Scientist: The target is an excisionase family DNA binding protein from Actinomycetes: MRQSTLGIDDLRRLRSLVITRQEAAEALGVDPRTITVGIEDGTIPSVKIGRRVVIPREKFLARFADDTTAD

The starting antibody Fv, numbered sequentially along each chain, is: VH: QVQLVQSGAEVKKPGSSVKVSCKASGYTFTEFEMHWVRQAPGQGLEWMGIILPADGTTYYNQRFKGRVTITADESTSTAYMELSSLRSEDTAVYYCARSDLDDDVLQYWGQGTLVTVSS VL: DIVMTQTPLSLSVTPGQPASISCRSSQSLLDSDGDNYLHWYLQKPGQSPQLLIYKASNRASGVPDRFSGSGSGTDFTLKISRVEAEDVGVYYCMQDREYPYTFGQGTKLEIK

The two are predicted to dock like this:
């Protein structure tokens, strides 16, 4: 189990337009399998690129970051 | 072979907008990221922003503070950069450049589009 | 914003002699993945920029082995072991460690 805490605001410091399931899980404080379920049911934003399913960082932040309460 | 072909040079008046196109070929457009970089005459390079064409997600250099809009049209494999409220200091060559998802190494560049903003 | 500082800003070199260009960043470009997110581009006269070196030390495809990059963290160097006439242009370092991405001011290389 991860011991370090990557908060949702920490995602803005990452240099990528996409984030991993692990990064999303840590930011929300959930198990990575919860992220996988959320991708499958549409609660976690995702896009398929070739064979990869990635999480667009800005869309993820817009849905889950609490800096304006605009969900 | 990857190719990025940009629209032709433009002359604009202050206060107007310009929209530069960048047509991509030789790769699957939605599998990569597209950047815009500009260069004022005799000056260095300035990064403007990035788009993920697969879903339209963008990130902009805050220096442009809402004046830049980057879009992509998957059906034509074309990215666009629109700069509004033009000023004379926006006179520059505007480049599109492609990177992979995993890093932002700009391996392929368009030929550049000169935008001249006359006072 | 990460400030990228190149030295020298201009360099005049006799053909066949070495050249060295320094790039310093205001913050570390070393990521937790062990890579330095620093890249070198050459813009030849009248051309678009072209990639020379990525992630501090890796030559891009087609780049001659007389070009090499080194450094880590905040201090980076591009070296040309034997300058040739085709190497004339402006060299830029660039960071993609964090937004907004930033370039150095450029180093103009001329032949003496």
């Amino acid at each position: 189990m991860r011991q370090s805490t990557l908060g949702i605001d920490d995602l803005r410091r990452l240099r990528s337009l996409v984030i991993t399931r692990q990064e999303a899980a840590e930011a929300l404080g959930v198990d990575p399998r919860t992220i996988t379920v959320g991708i499958e049911d549409g609660t976690i934003p995702s896009v398929k690129i070739g064979r990869r399913v990635v999480i667009p960082r800005e869309k993820f932040l817009a849905r889950f970051a609490d800096d304006t309460t605009a969900d | 072979q990857v190719q990025l072909v940009q629209s032709g040079a433009e002359v604009k008046k202050p206060g107007s907008s310009v929209k530069v196109s960048c047509k991509a070929s030789g790769y699957t457009f939605t599998e990569f990221e597209m950047h815009w970089v500009r260069q004022a005459p005799g000056q260095g390079l300035e990064w403007m922003g990035i788009i993920l064409p697969a879903d339209g997600t963008t990130y902009y250099n805050q220096r442009f503070k809402g004046r830049v809009t980057i879009t992509a049209d998957e059906s034509t494999s074309t990215a666009y950069m629109e700069l509004s409220s033009l000023r004379s200091e926006d006179t520059a060559v505007y480049y599109c450049a492609r990177s992979d998802l995993d890093d932002d190494v700009l391996q392929y560049w368009g030929q550049g589009t000169l935008v001249t903003v006359s006072s | 914003d990460i400030v990228m500082t190149q030295t020298p800003l201009s360099l005049s070199v006799t053909p066949g002699q070495p050249a060295s260009i320094s790039c310093r960043s205001s913050q570390s470009l070393l990521d937790s993945d062990g890579d330095n997110y620093l890249h070198w581009y050459l813009q030849k006269p009248g051309q678009s920029p072209q990639l020379l070196i990525y992630k501090a030390s890796n030559r891009a495809s087609g780049v001659p082995d007389r070009f090499s990059g080194s450094g880590s963290g905040t201090d980076f160097t591009l070296k040309i072991s034997r300058v040739e006439a085709e190497d004339v242009g402006v060299y830029y370092c660039m960071q993609d460690r964090e937004y907004p991405y930033t370039f150095g001011q450029g180093t103009k290389l001329e032949i003496k």

All structures and outcomes here are computed, not measured.

Does VH T57V with VL Y37V weaken binding?

Colleague: Yes, predicted binding is far weaker than for the starting design, our template. There, VH Thr57 rests against target Glu58, while VL Tyr37 lies against target Arg15 and hydrogen-bonds to it. Valine has neither a ring nor a hydroxyl, so losing that hold on Arg15 may matter, but the mutant has no reliable pose to check.

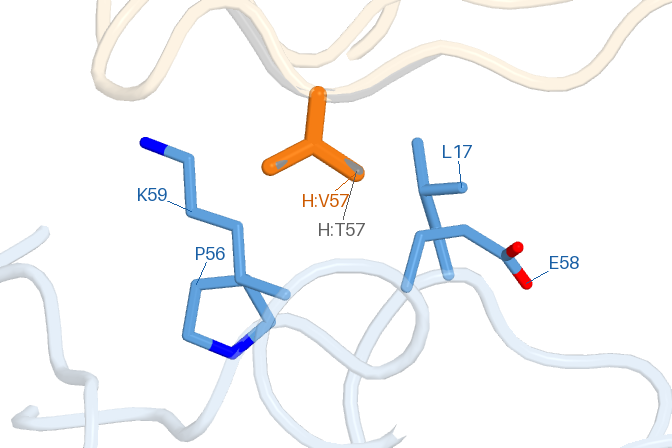
VH T57V laid onto the template's pose, with the old side chain gray, the new one orange, and target Leu17, Pro56, Glu58 and Lys59 blue. Throughout, dashed lines are the polar contacts of just the one model drawn; the text goes by what most predictions agree on, which may be fewer bonds.

Scientist: Should the mutant with VH D55Q and VL Y99W bind worse than the template?

Colleague: Yes, it is predicted to bind worse. VH Asp55 forms a salt bridge and a backbone hydrogen bond with target Lys59, and VL Tyr99 contacts target Arg15 and Arg57. Glutamine lacks the charge and tryptophan needs more room. Either could be responsible, though the new contacts are uncertain.

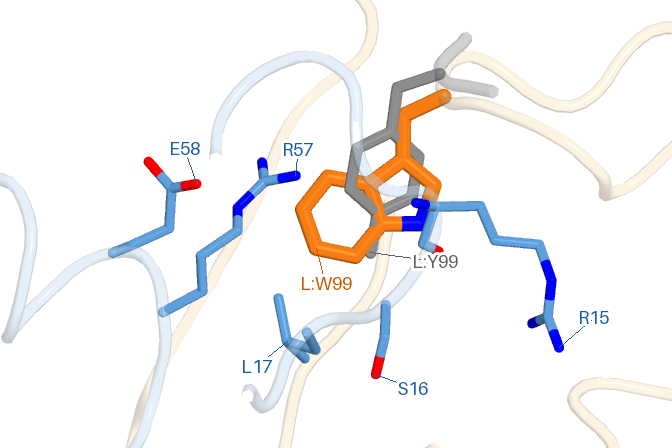
VL Y99W laid onto the template's pose, near target Arg15, Ser16, Leu17 and Arg57.

Scientist: Before I order VH L52V with VH Y59F, does the pair hurt binding?

Colleague: Yes, modelled binding suffers badly. VH Leu52 meets target Ile49, and VH Tyr59 meets target Glu58. The mutant cannot be placed confidently, so I can only infer that valine falls short of Ile49 or that the tyrosine hydroxyl is missed in this setting.

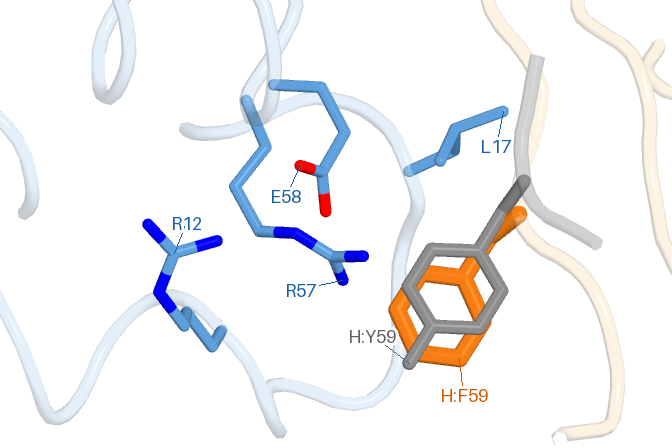
VH Y59F with target Arg12, Leu17, Arg57 and Glu58.

Scientist: Does VH L52Y with VL R97T weaken binding?

Colleague: Yes, greatly, according to the prediction. Tyrosine may be too bulky where VH Leu52 fits against target Ile49. VL Arg97 only grazes target Arg13 and Arg15, but with no dependable pose and two changes together, threonine may share the blame.

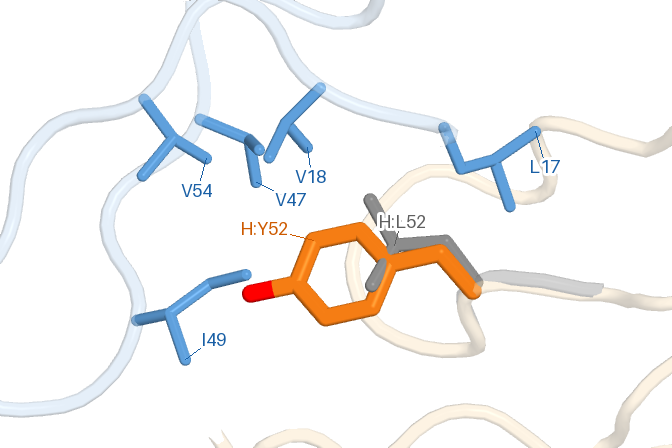
VH L52Y laid onto the template's pose, near target Leu17, Val18, Val47 and Ile49.

Scientist: In deciding what to keep, should I expect VH D55Y with VH T57W to bind worse?

Colleague: Yes, expect far worse binding than the template's. VH Asp55 and Thr57 sit in CDR-H2, together touching target Val47, Pro56, Glu58 and Lys59. The mutant's placement is unresolved, but it gives up the charge that pairs with Lys59, and two large rings could crowd this patch.

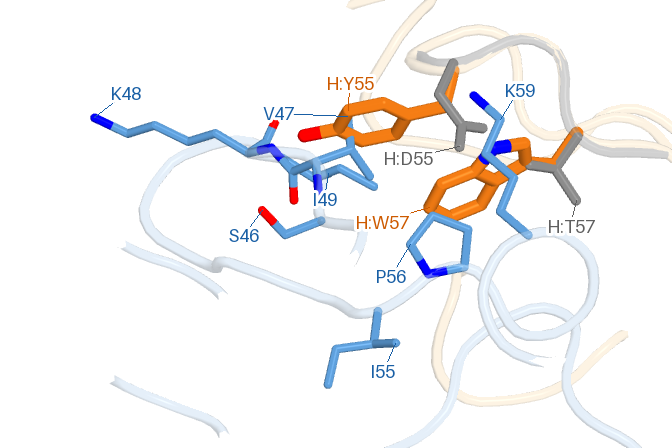
VH D55Y and T57W laid onto the template's pose, near target Val47, Ile49, Pro56 and Lys59.

Scientist: Before VH E33F with VH T57S goes on the order sheet, does it hurt binding?

Colleague: No, it is predicted to help, and this mutant becomes the template. VH Glu33 hardly reaches target Leu17, whereas phenylalanine packs against both Leu17 and Val18. A nonpolar ring plausibly suits those residues better than a carboxylate. At VH 57, serine contacts target Leu17 where threonine contacts Glu58, and elsewhere VL Glu98 gains a salt bridge to target Arg13. The credit belongs to the pair.

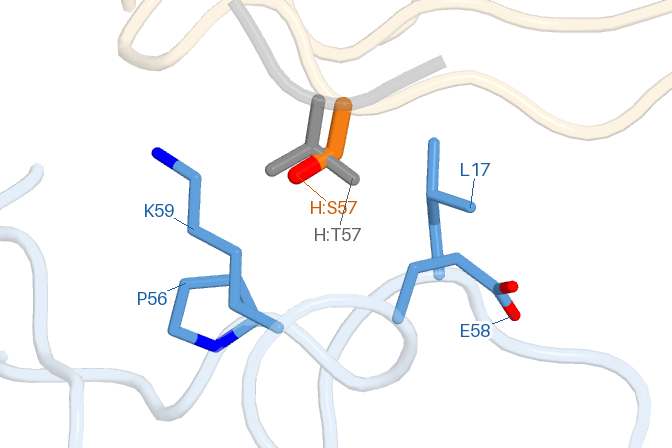
VH T57S with target Leu17, Pro56, Glu58 and Lys59.

Scientist: Does VH D104N with VL D96G weaken binding?

Colleague: No, it strengthens predicted binding, so both changes join the template. Each aspartate only brushes target Arg15. VH Asn104 now hydrogen-bonds to that residue's backbone, perhaps because an amide can donate a hydrogen bond where a carboxylate cannot. VL Gly96 remains marginal. The pair comes out ahead even though VL Glu98 loses its salt bridge and VL Tyr101 stops packing against Arg15.

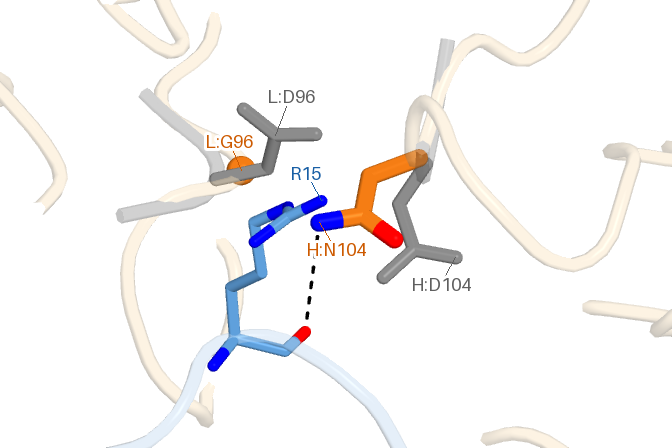
VH D104N and VL D96G with target Arg15.

Scientist: Should VH Y59I with VL Y101H bind worse than that template?

Colleague: No, it is expected to bind better, and it becomes the template. VH Tyr59 by now only skims the target, while isoleucine settles against target Leu17 and Glu58, suggesting a better fit for the branched side chain. VL Tyr101 hydrogen-bonds to the backbone of target Arg15, whereas histidine makes no lasting contact. Gains nearby may compensate: VL Tyr99 now packs against Arg15 and bonds to its backbone, and VH Leu101 makes a backbone hydrogen bond to target Ser16.

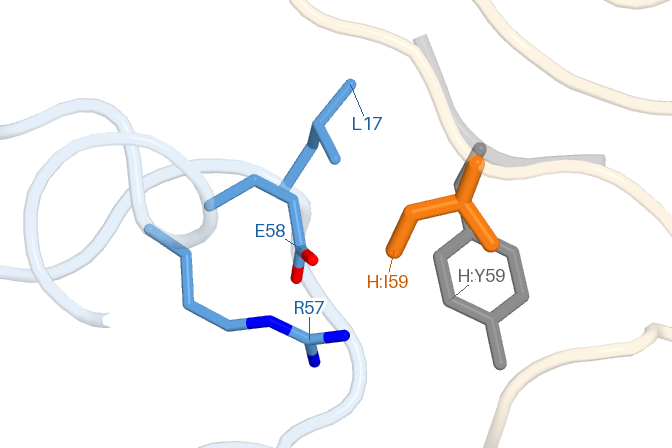
VH Y59I with target Leu17, Arg57 and Glu58.

Scientist: Before I order VH A54K with VL D31W, does it hurt binding?

Colleague: Yes, predicted binding suffers. VH Lys54 lies against target Val47 and Ile49, which alanine scarcely reaches, and VL Trp31 contacts target Leu14 and Arg15. However, Arg15 loses its salt bridge with VL Asp31 and its backbone hydrogen bond with VL Tyr99. The added packing apparently does not repay those polar losses.

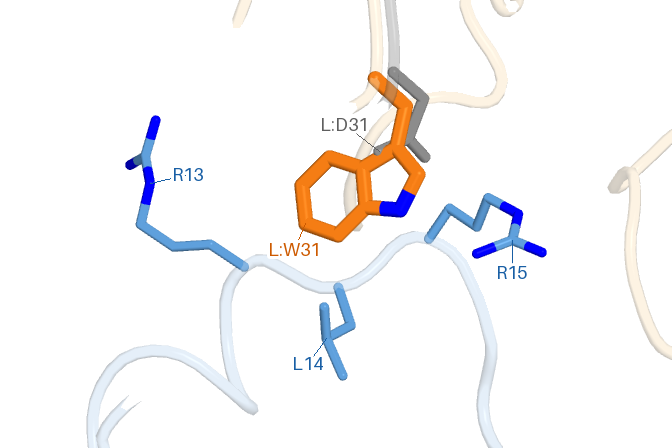
VL D31W with target Arg13, Leu14 and Arg15.

Scientist: Does VH F33S with VH L52W weaken binding?

Colleague: Yes, the computed loss is large. VH Phe33 covers target Leu17 and Val18, and VH Leu52 now lightly touches those two, Val47 and Ile49. Serine probably leaves that nonpolar surface uncovered, and tryptophan may not fit beside it, although no trustworthy pose shows either effect.

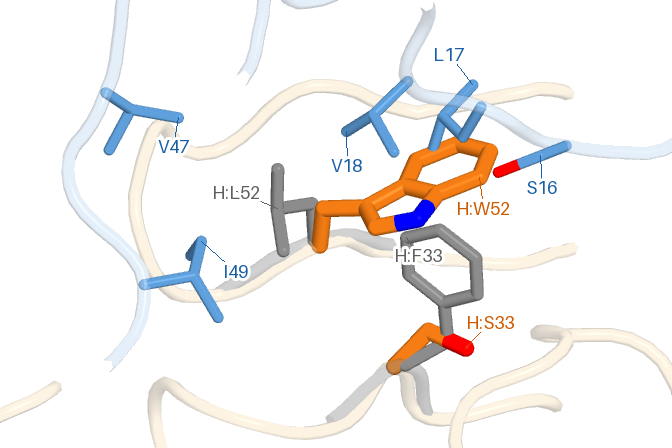
VH L52W and F33S laid onto the template's pose, near target Leu17, Val18, Val47 and Ile49.

Scientist: Should the mutant with VH S57R and VL D31E bind worse than the template?

Colleague: Yes, far worse in the prediction. VH Ser57 sits against target Leu17, where a long, charged arginine may be hard to accommodate. Glutamate keeps the charge of VL Asp31, but its extra length could misalign the salt bridge to target Arg15. Both ideas are tentative, because the mutant's position is uncertain.

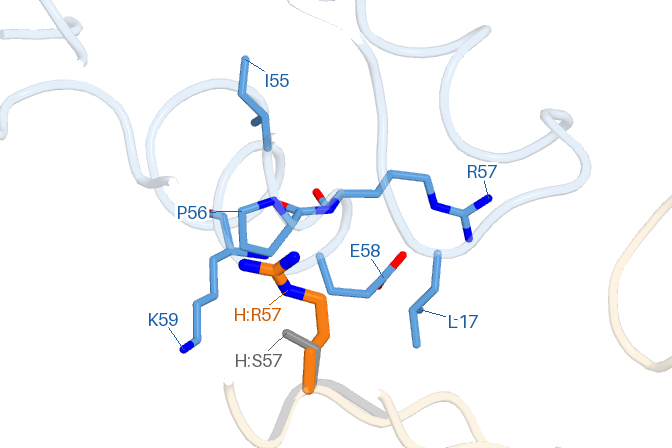
VH S57R laid onto the template's pose, near target Leu17, Pro56, Arg57, Glu58 and Lys59.

Scientist: Before I list VL R97Y with VL Y99L for ordering, does it hurt binding?

Colleague: Yes, modelled binding drops. VL Arg97 now hydrogen-bonds to the backbone of target Arg13, while tyrosine there makes only glancing contacts. VL Tyr99 bonds to the backbones of target Arg15 and Leu17 and lies against Arg15, Ser16 and Arg57. Leucine, with no hydroxyl, retains only the packing against Arg15. CDR-L3 thus loses hydrogen bonds to the target's main chain, a likely cause.

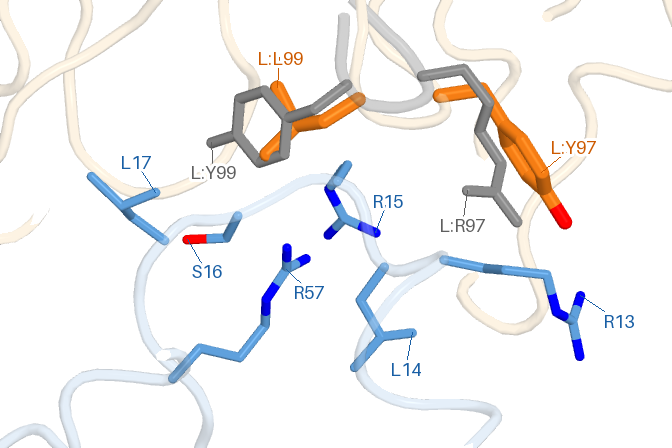
VL Y99L and R97Y with target Arg13, Arg15, Ser16, Leu17 and Arg57.

Scientist: Does VH S57N with VL D31I weaken binding?

Colleague: Yes, it is predicted to weaken it severely. VL Ile31 still touches target Arg15 but cannot form aspartate's salt bridge. VH Asn57 contacts target Glu58 in place of serine's Leu17. VH Phe33 also loses target Val18, and VH Asp55 loses its packing with target Pro56 and its backbone hydrogen bond to Lys59, suggesting a wider disturbance of the fit.

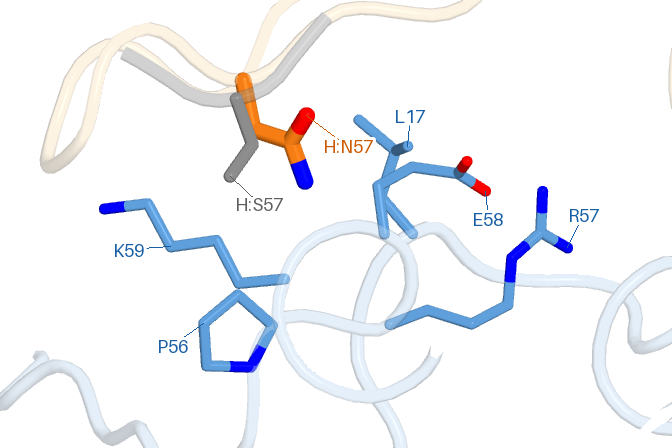
VH S57N with target Leu17, Pro56, Glu58 and Lys59.

Scientist: Should I expect VH I51V with VH A54Y to bind worse than the template?

Colleague: Yes, it is computed to bind worse. At VH 51, isoleucine and valine both just graze target Leu17. VH Tyr54 spreads over target Val47, Lys48 and Ile49, making more contact than alanine does. The contacts do not explain this loss.

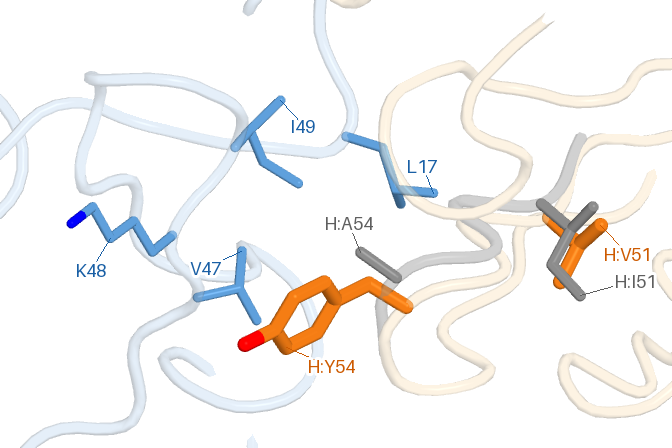
VH A54Y and I51V with target Leu17, Val47, Lys48 and Ile49.

Scientist: Before I order VL D33E with VL R97W, does it hurt binding?

Colleague: Yes, predicted binding suffers heavily. VL Asp33 forms a salt bridge with target Arg15, but glutamate holds no stable contact, so charge alone seems insufficient. VL Trp97 leans on Arg15 instead of bonding to the backbone of target Arg13, and VH Asp102 loses its backbone hydrogen bond to Arg15.

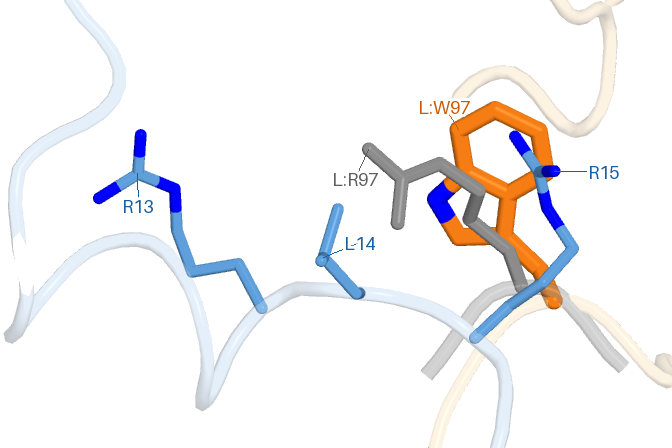
VL R97W with target Arg13, Leu14 and Arg15.

Scientist: Which design is best overall?

Colleague: The template carrying VH E33F, T57S, Y59I and D104N with VL D96G and Y101H. It is predicted to bind far better than the start, with a confidently modelled interface: VH: QVQLVQSGAEVKKPGSSVKVSCKASGYTFTEFFMHWVRQAPGQGLEWMGIILPADGSTIYNQRFKGRVTITADESTSTAYMELSSLRSEDTAVYYCARSDLDDNVLQYWGQGTLVTVSS VL: DIVMTQTPLSLSVTPGQPASISCRSSQSLLDSDGDNYLHWYLQKPGQSPQLLIYKASNRASGVPDRFSGSGSGTDFTLKISRVEAEDVGVYYCMQGREYPHTFGQGTKLEIK

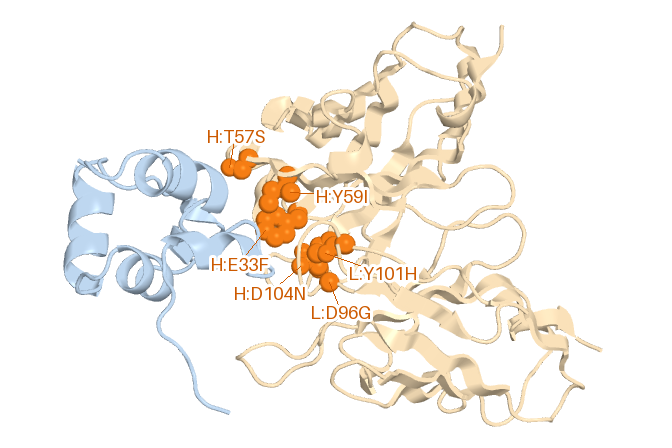
The whole final complex, with the target pale blue, the binder pale orange and the side chains that differ from the start as orange spheres.

Scientist: What does this target want from a binder?

Colleague: The predictions favor surrounding target Arg15 with short acidic side chains at VL 31 and 33 and tyrosines at VL 37 and 99. They also favor hydrogen bonds along the target's Arg13 to Leu17 stretch, supplied by VL Arg97 and Tyr99 and by VH Leu101, Asp102 and Asn104.

Around target Leu17, they favor an aromatic ring at VH 33, a small serine at VH 57 and a branched aliphatic side chain at VH 59. VH Glu31 and Leu101 cover target Ile49, while VH Asp55 and Asp102 supply negative charges for target Lys59 and Arg52.

Every mutant carries two changes, so preferences at single positions are inferences. With that limit, the predictions argue against replacing VH Leu52, enlarging VH 54 or 57, lengthening or neutralizing the salt-bridging aspartates, and trading polar bonds for bulk.